# Editing a nanobody against ribonuclease 3

The target is ribonuclease 3 from Chloroflexota, possibly a single domain of it: MLDLTELEKSLGVKFENLSLLEQALIHTSWVNENPNHLSGSNERMEFLGDAVLGVIFADRLYHDFPDIQEGDLTRFRSLLVRRESLVRVALGINLGKYLYLGRGEDASKGRFKPANLAGAFEAVLAAIYLDKGIDATREVIFRLFKTEMERVQTLSSNIDYKSRLQELVQAQFQLTPRYRIIDFSGPEHNHLFIAEVYTEDKVLAEGSGRSKKEAETSAAKEALQQFENSFTAEDNI

The starting nanobody, numbered sequentially along its chain: QVQLQESGGGLVQPGGSLRLSCAASGSISDFLTMGWYRQPPGKQREWVATISLNGWTGYADSVKGRFAISRDNAKNTVYLQMNDLKPEDTAVYYCNADDDGDESWGQGTQVTVSS

A model of the two together, with the target as the first chain:
Amino acid sequence: MLDLTELEKSLGVKFENLSLLEQALIHTSWVNENPNHLSGSNERMEFLGDAVLGVIFADRLYHDFPDIQEGDLTRFRSLLVRRESLVRVALGINLGKYLYLGRGEDASKGRFKPANLAGAFEAVLAAIYLDKGIDATREVIFRLFKTEMERVQTLSSNIDYKSRLQELVQAQFQLTPRYRIIDFSGPEHNHLFIAEVYTEDKVLAEGSGRSKKEAETSAAKEALQQFENSFTAEDNI
Amino acid sequence: QVQLQESGGGLVQPGGSLRLSCAASGSISDFLTMGWYRQPPGKQREWVATISLNGWTGYADSVKGRFAISRDNAKNTVYLQMNDLKPEDTAVYYCNADDDGDESWGQGTQVTVSS
């Protein structure tokens, strides 16, 4: 059995049944060379882990974005669970180091193959789930996917403010807000963009951000705040 | 499409050393892995070494302890330090960049180990 202490540290989990983690790391190429291993490959655990990952992110997105339509929630979940995302996370914890591979697979870069890494990562999530339950698994997922979840948060913010401003402006004025970049500055890989949101009649607001989309969203947010301030009304319902 | 250019190959005696370089036309931070393969005379291309985006490295058994892969993101370059070279290390060495199955390959550089 490999020493899995370093992997447990990377996952932030101390297994009660370490055999679950070991089983999650067993690729079918290793089983082909070790026919007495009756539990087979990690593929059944991959199946379970895929479902666990899906429900954890669906639950998080549902609660974090109550005003976002199902189509965008589905798109956000897909970005979080697609193979590119899983492989990046798996490489970040050096998961390939711990894989049980057949000699041919190992000799052909098997520890770095996207399919092997993504499948094993899902199997590891299943191992955590089986050993520690859904709450521990959720905590691990949210920690390991922090960067990916921040990316989704940014996308959702862009949709929220622009869509809401469009609804407000169309309902009140029968106009459509439009956006333009009016300035940008800063060093090569850290630009600051300035955007205006306007109608055919006048400029509504300005905003800034590190990308064109971020600046436009900031402008939309500022415009919404200005409309809320102008009304100064409180509705008691 | 990224372009990869190997350099540093040549003729060396057994026990000698060479350092191969692979310069990329774009940012190597965009790839999940960078690596080296080799094709010995009359044989199929075989994996030699890989480095992940976070710096973890892996090697074929035949080169472990003798070869070291490294990366310099500021120069967009990947290196293969080859020590204690043996006649069986004679091959054309290829640089590889992999982004989830979208692979890019260099043209190769010849390494010849003979007395």

Every structure and every verdict on binding here comes from computation, not measurement.

1. S52R, in the binder's CDR2, is predicted to diminish binding sharply. The original serine rests against the target's Leu91, whereas the arginine candidate cannot be placed on the target with confidence. A long, charged side chain is probably hard to fit where a small one lies against a hydrophobic neighbour. The starting design remains the incumbent.

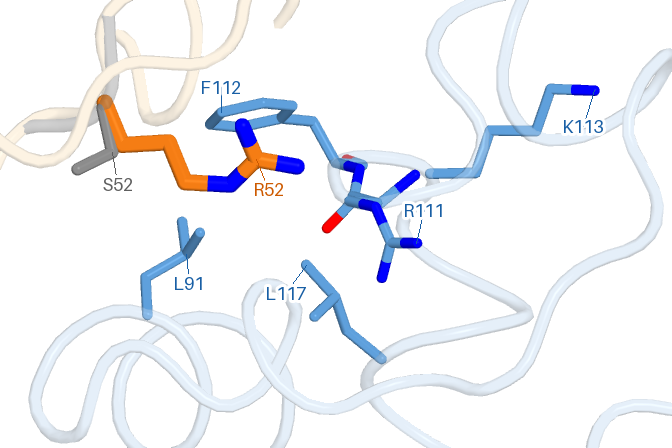
S52R, laid onto the earlier design's pose, is shown near target Leu91, Arg111, Phe112, Lys113 and Leu117, with the old side chain gray, the new one orange and target residues blue. In every panel, a dashed line is a polar contact in that particular model; the text goes by what most predictions agree on, which may be fewer bonds.

2. D100Y, in CDR3, is predicted to leave binding about the same. The aspartate forms a salt bridge with target Arg83 and lies against Glu84. Tyrosine gives up the bridge but hydrogen-bonds to Arg88 and the Glu84 backbone, and contacts Glu84 and Val87, while the binder's Ser52 picks up target Phe112. The gains seem only to offset the loss, and the incumbent stays.

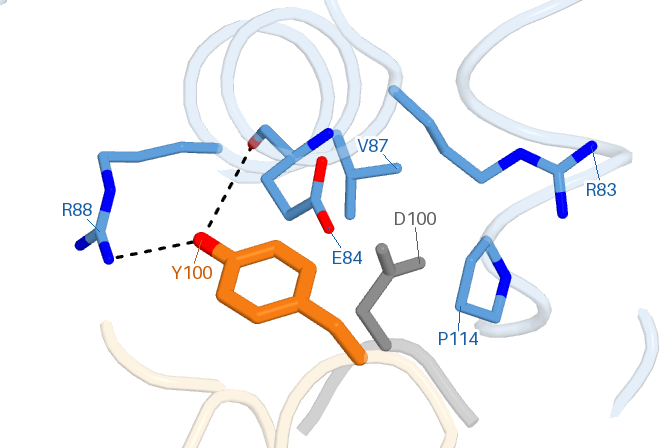
D100Y is shown with target Arg83, Glu84, Val87, Arg88 and Pro114.

3. L32I+T50G is predicted to be severely damaging. In the incumbent, Leu32 of CDR1 lies against target Val87 and Leu91, and Thr50 of CDR2 against target Lys109 and Phe112. The candidate yields no reliable complex. Isoleucine moves a branch closer to the backbone and glycine removes a side chain altogether, so either could spoil the fit, and the pair is discarded.

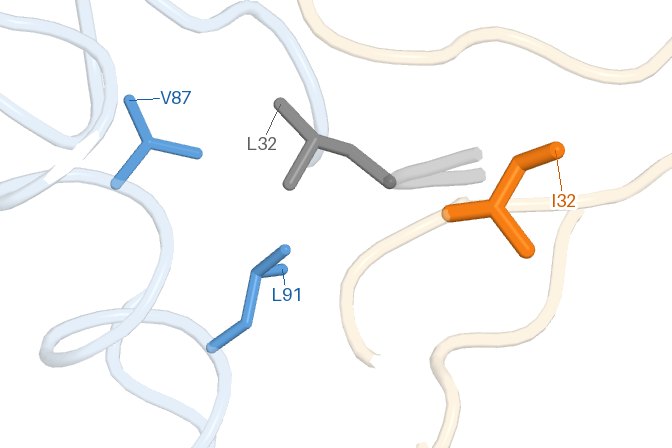
The L32I edit is shown beside target Val87 and Leu91.

4. For D100E, the predicted effect is neutral. Glutamate keeps the negative charge, yet it loses the salt bridge to target Arg83 and only grazes Glu84. Elsewhere, the binder's Asn54 gains a hydrogen bond to the backbone of target Gly92. The bridge has now been lost in different ways at no evident cost, which suggests it is dispensable. Asp100 stays in the incumbent.

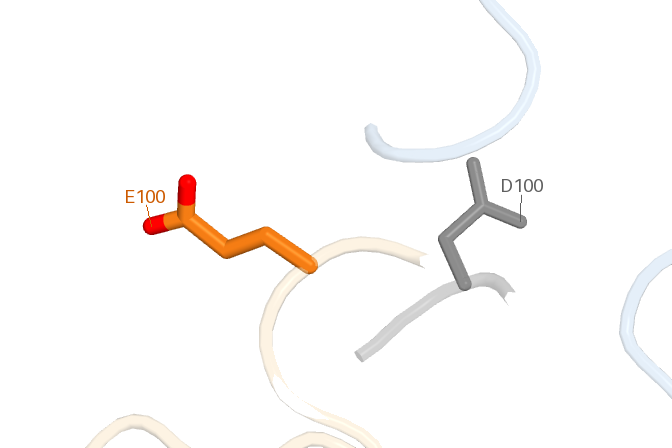
D100E is shown with the old binder laid onto the new pose and no target residue near enough to draw.

5. S52Q brings a steep predicted loss of binding and is dropped. In place of serine's contact with target Leu91, there is no dependable binding pose. Glutamine is uncharged, so charge alone is unlikely to explain the arginine result. What the two share is length, which points to limited room.

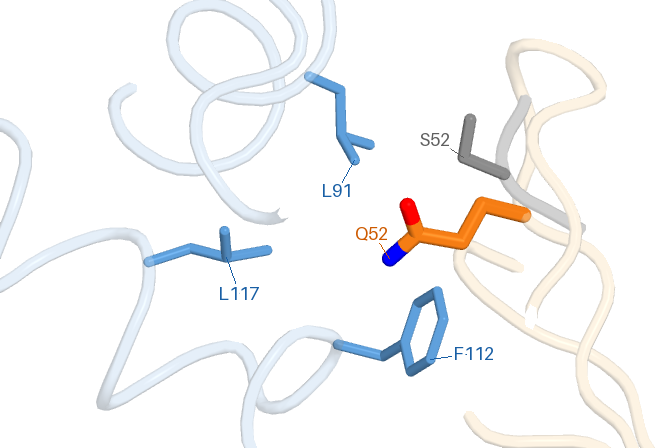
S52Q is shown with target Leu91, Phe112 and Leu117.

6. L53Q, in CDR2, is predicted to be tolerated. Leucine only brushes target Arg88 and Leu91, and glutamine keeps just the light touch on Arg88. With so little contact to lose, the move from hydrophobic to polar apparently matters little. The incumbent is unchanged.

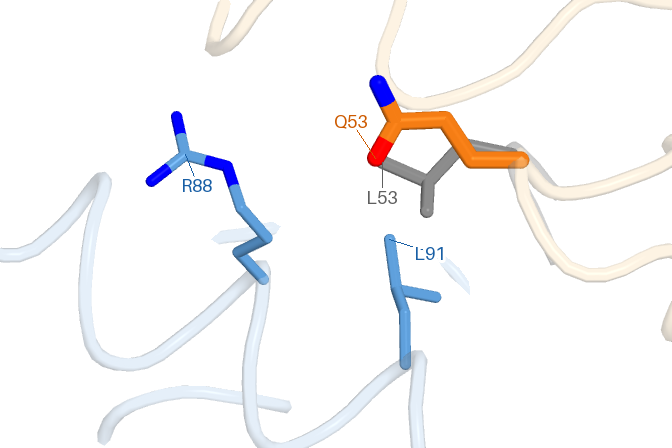
L53Q is shown next to target Arg88 and Leu91.

7. L32R is predicted to be highly damaging. Leucine covers the hydrophobic pair of target Val87 and Leu91, and with arginine the binding pose becomes uncertain. Pressing a charged group against those side chains would plausibly cost it water without supplying a polar partner. Leu32 is retained.

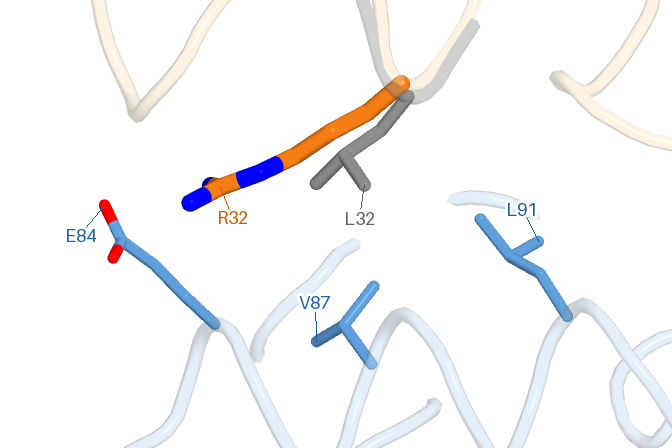
L32R, laid onto the earlier design's pose, is shown with target Glu84, Val87 and Leu91.

8. With S52I, predicted binding falls heavily. Isoleucine might seem a natural partner for target Leu91, which the serine touches, but no convincing complex emerges. Its bulk, branching right beside the backbone, may be too much for this site, however suitable the hydrophobic chemistry. The incumbent keeps its serine.

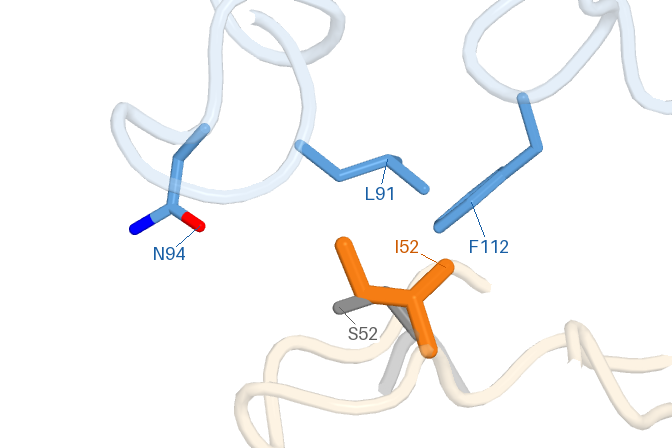
S52I, laid onto the earlier design's pose, is shown with target Leu91, Asn94 and Phe112.

9. N54A+N96P is predicted to diminish binding greatly. Asn54 in CDR2 hydrogen-bonds to target Asn94 and the Leu91 backbone, while Asn96 in CDR3 hydrogen-bonds to target Lys109. Neither new side chain can make such bonds, proline may also distort the backbone, and the candidate has no trustworthy pose. Both edits are discarded, with no way to divide the blame.

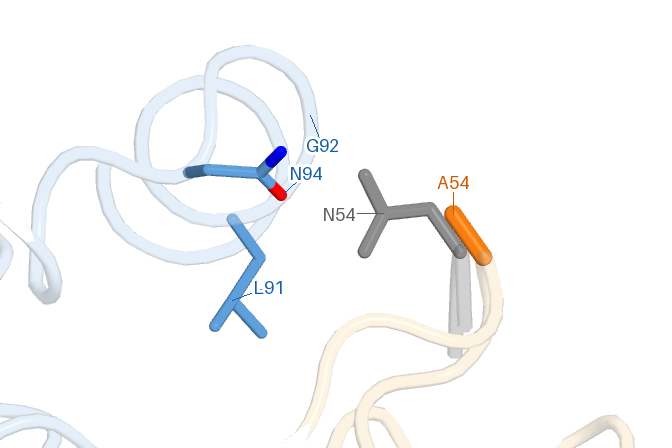
The N54A edit, laid onto the earlier design's pose, is shown with target Leu91, Gly92 and Asn94.

10. S52N is predicted to be tolerated. Where serine simply rests on target Leu91, asparagine hydrogen-bonds to that residue's backbone and to target Asn94. The binder's Thr33 also gains Leu91, and its Asn54 bonds to the Gly92 backbone. In exchange, binder Leu32 leaves Val87, and binder Asp98 and Asp100 lose their salt bridges to Lys109 and Arg83. Position 52 thus seems to accept a short polar side chain, but without a net gain the incumbent stands.

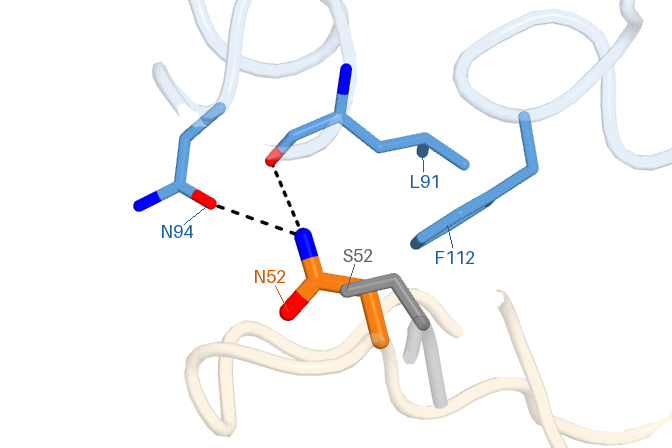
S52N is shown with target Leu91, Asn94 and Phe112.

11. T50M carries a large predicted penalty and is set aside. Methionine touches target Lys109 and Phe112, just as threonine does. However, the binder's Thr33 loses Phe112 and its Asp98 loses the salt bridge to Lys109, although Asn54 gains a bond to the target's Gly92 backbone. The Asp98 bridge was also lost harmlessly with S52N, so a likelier cause is that the longer side chain disturbs the fit around Phe112.

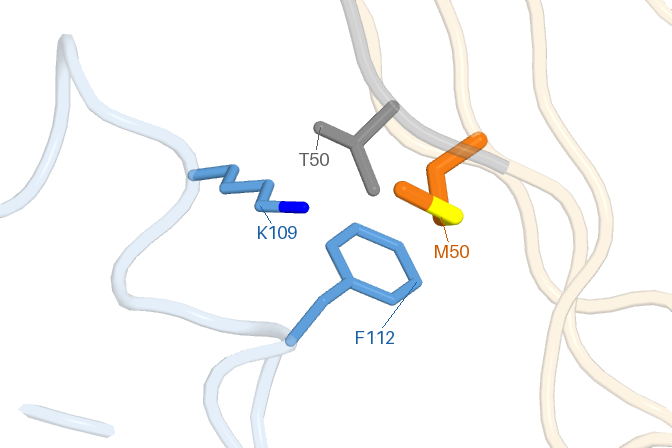
T50M is shown against target Lys109 and Phe112.

12. G101E, in CDR3, is predicted to boost binding. Glycine barely reaches target Pro114, and glutamate makes no lasting contact with the target at all. The gains appear at other binder positions: Ser52 meets Phe112, Leu53 settles on Leu91 and Asp100 reaches Pro114. Replacing a flexible glycine may steady the loop, though the new residue's own contacts do not explain the result. This candidate becomes the incumbent.

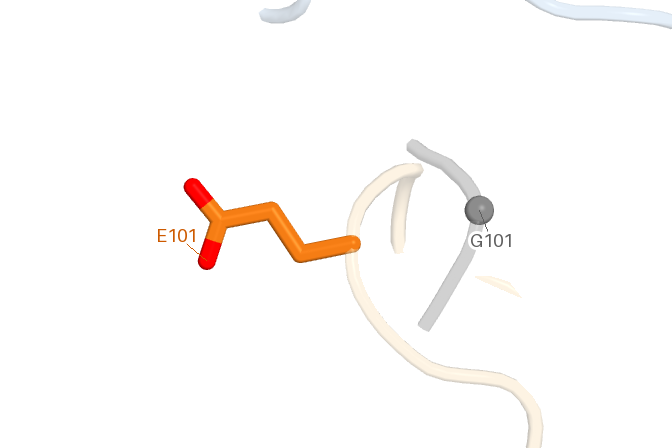
G101E is shown with the old binder laid onto the new pose and no target residue within drawing range.

13. T57V, in CDR2, makes little difference to predicted binding. Threonine and valine are similar in shape, and each only skims target Phe112. Swapping a hydroxyl for a methyl group probably counts for little at the rim of the interface. The incumbent still carries G101E alone.

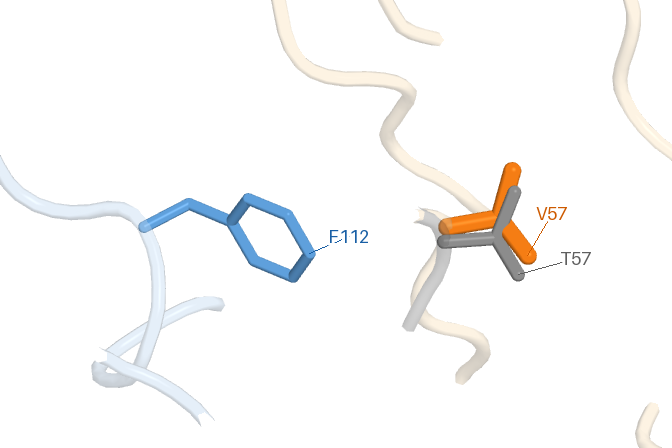
T57V is shown near target Phe112.

14. T50M+T57R is predicted to be strongly damaging. Met50 keeps threonine's contact with target Phe112 but not with Lys109, and Arg57, like the threonine it replaces, hardly touches Phe112. The binder's framework Trp47 loses Ser108 and Phe112, and its Asp98 loses the bridge to Lys109. New hydrogen bonds from binder Tyr37 to Lys109 and from Asn54 to the Gly92 backbone do not compensate. T50M was costly alone, making it the likelier culprit, and neither edit is kept.

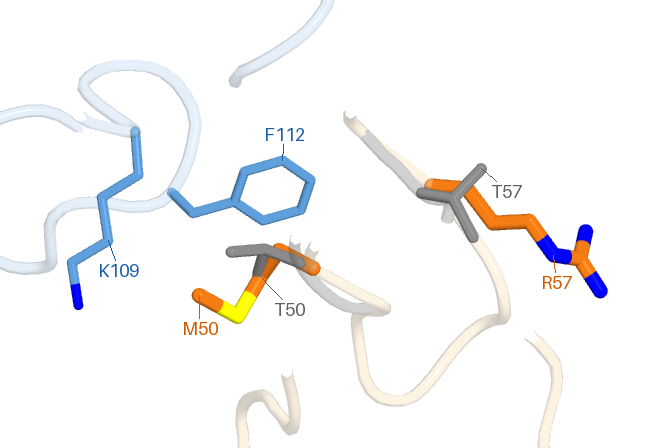
T50M+T57R is shown with target Lys109 and Phe112.

15. W56Y+D100G is predicted to be advantageous. Trp56 in CDR2 spreads over target Asn94, Gly96, Lys97, Arg111 and Phe112, whereas tyrosine contacts only Asn94. Asp100 lies against target Arg83 and Pro114 and forms a salt bridge with the former, while glycine scarcely touches either. The binder's Leu32 and Leu53 also lose Leu91, and its Trp47 loses Phe112. These losses do not account for an improvement, and neither edit can be credited separately. Both join G101E in the new incumbent.

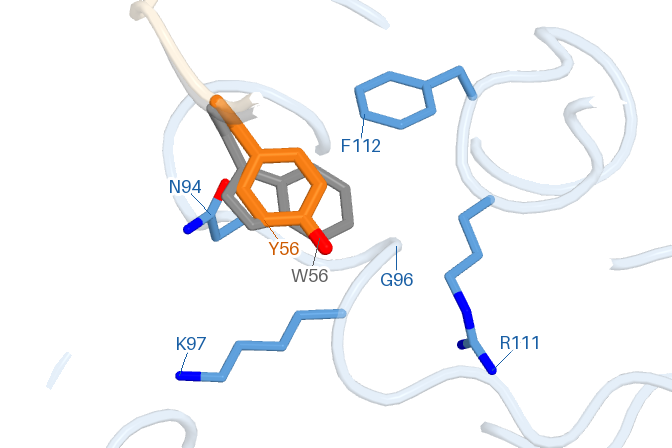
The W56Y edit is shown with target Asn94, Gly96, Lys97, Arg111 and Phe112.

16. L53F is predicted to boost binding. In the incumbent, leucine only grazes target Arg88, but phenylalanine lies against both Arg88 and Leu91, and the binder's Asn54 recovers its hydrogen bond to the Leu91 backbone. A broad aromatic ring suits both the long arm of an arginine and a hydrophobic leucine, and it probably fills space that leucine and glutamine leave open. The edit is carried forward.

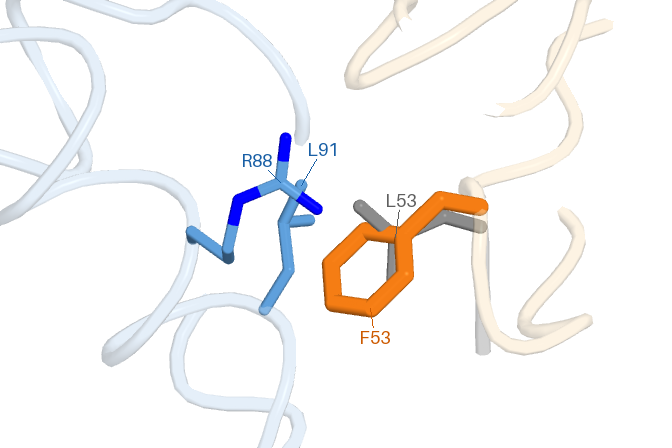
L53F is shown against target Arg88 and Leu91.

17. T33V, in CDR1, is predicted to have no appreciable effect. Valine rests on target Phe112 as threonine does, and the binder's Tyr37 gains a hydrogen bond to target Lys109. The contact with the ring seems to depend on a compact shape more than on the hydroxyl. The incumbent keeps Thr33.

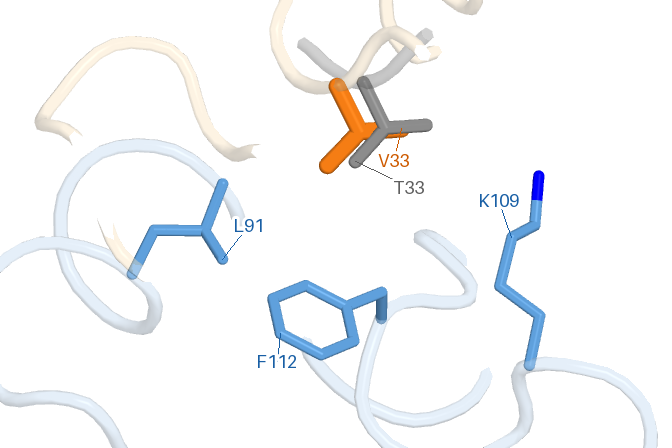
T33V is shown with target Leu91, Lys109 and Phe112.

The best design overall combines L53F+W56Y+D100G+G101E. It has a confidently modelled interface and is predicted to bind far better than the starting nanobody.

Its sequence is: QVQLQESGGGLVQPGGSLRLSCAASGSISDFLTMGWYRQPPGKQREWVATISFNGYTGYADSVKGRFAISRDNAKNTVYLQMNDLKPEDTAVYYCNADDGEDESWGQGTQVTVSS

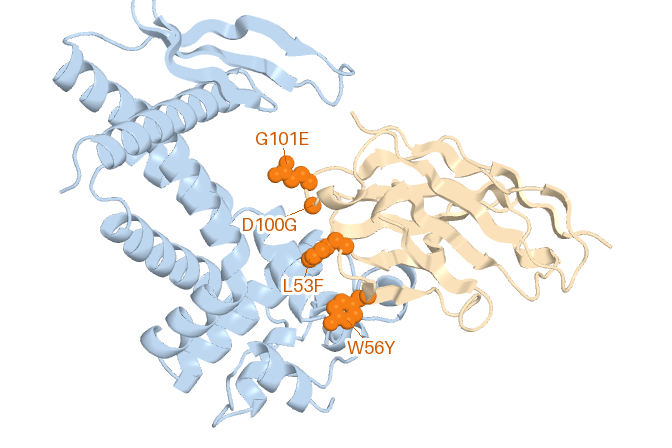
The whole final complex is shown with the target pale blue, the binder pale orange and the side chains that differ from the start as orange spheres.

The predictions favor a binder that covers two neighbouring patches on this target. The first is the helical face bearing Glu84, Val87, Arg88 and Leu91, along with the nearby loop residue Asn94. Here the preferred binder residues are a hydrophobic leucine at 32, a short polar serine or asparagine at 52 and an aromatic phenylalanine at 53. The binder's Asn54 hydrogen-bonds to the Leu91 backbone, and its Tyr56 rests on Asn94.

The second patch centres on the target's loop residues Lys109 and Phe112. Compact side chains suit the binder positions that meet Phe112: threonine or valine at 33, and threonine at 50. Framework Trp47 covers target Ala107, Ser108 and Lys109. The lysine's charged tip takes a hydrogen bond from binder Asn96 and a salt bridge from binder Glu103, while binder Asp98 now lies against target Pro114. The models also prefer glutamate to glycine at binder position 101, despite its lack of steady contact, and they do not require a salt bridge from position 100 to target Arg83.

The predictions argue against long or bulky side chains at binder position 52, arginine at 32 and methionine at 50. L32I+T50G and N54A+N96P are also best avoided, although the evidence applies only to each pair as a whole.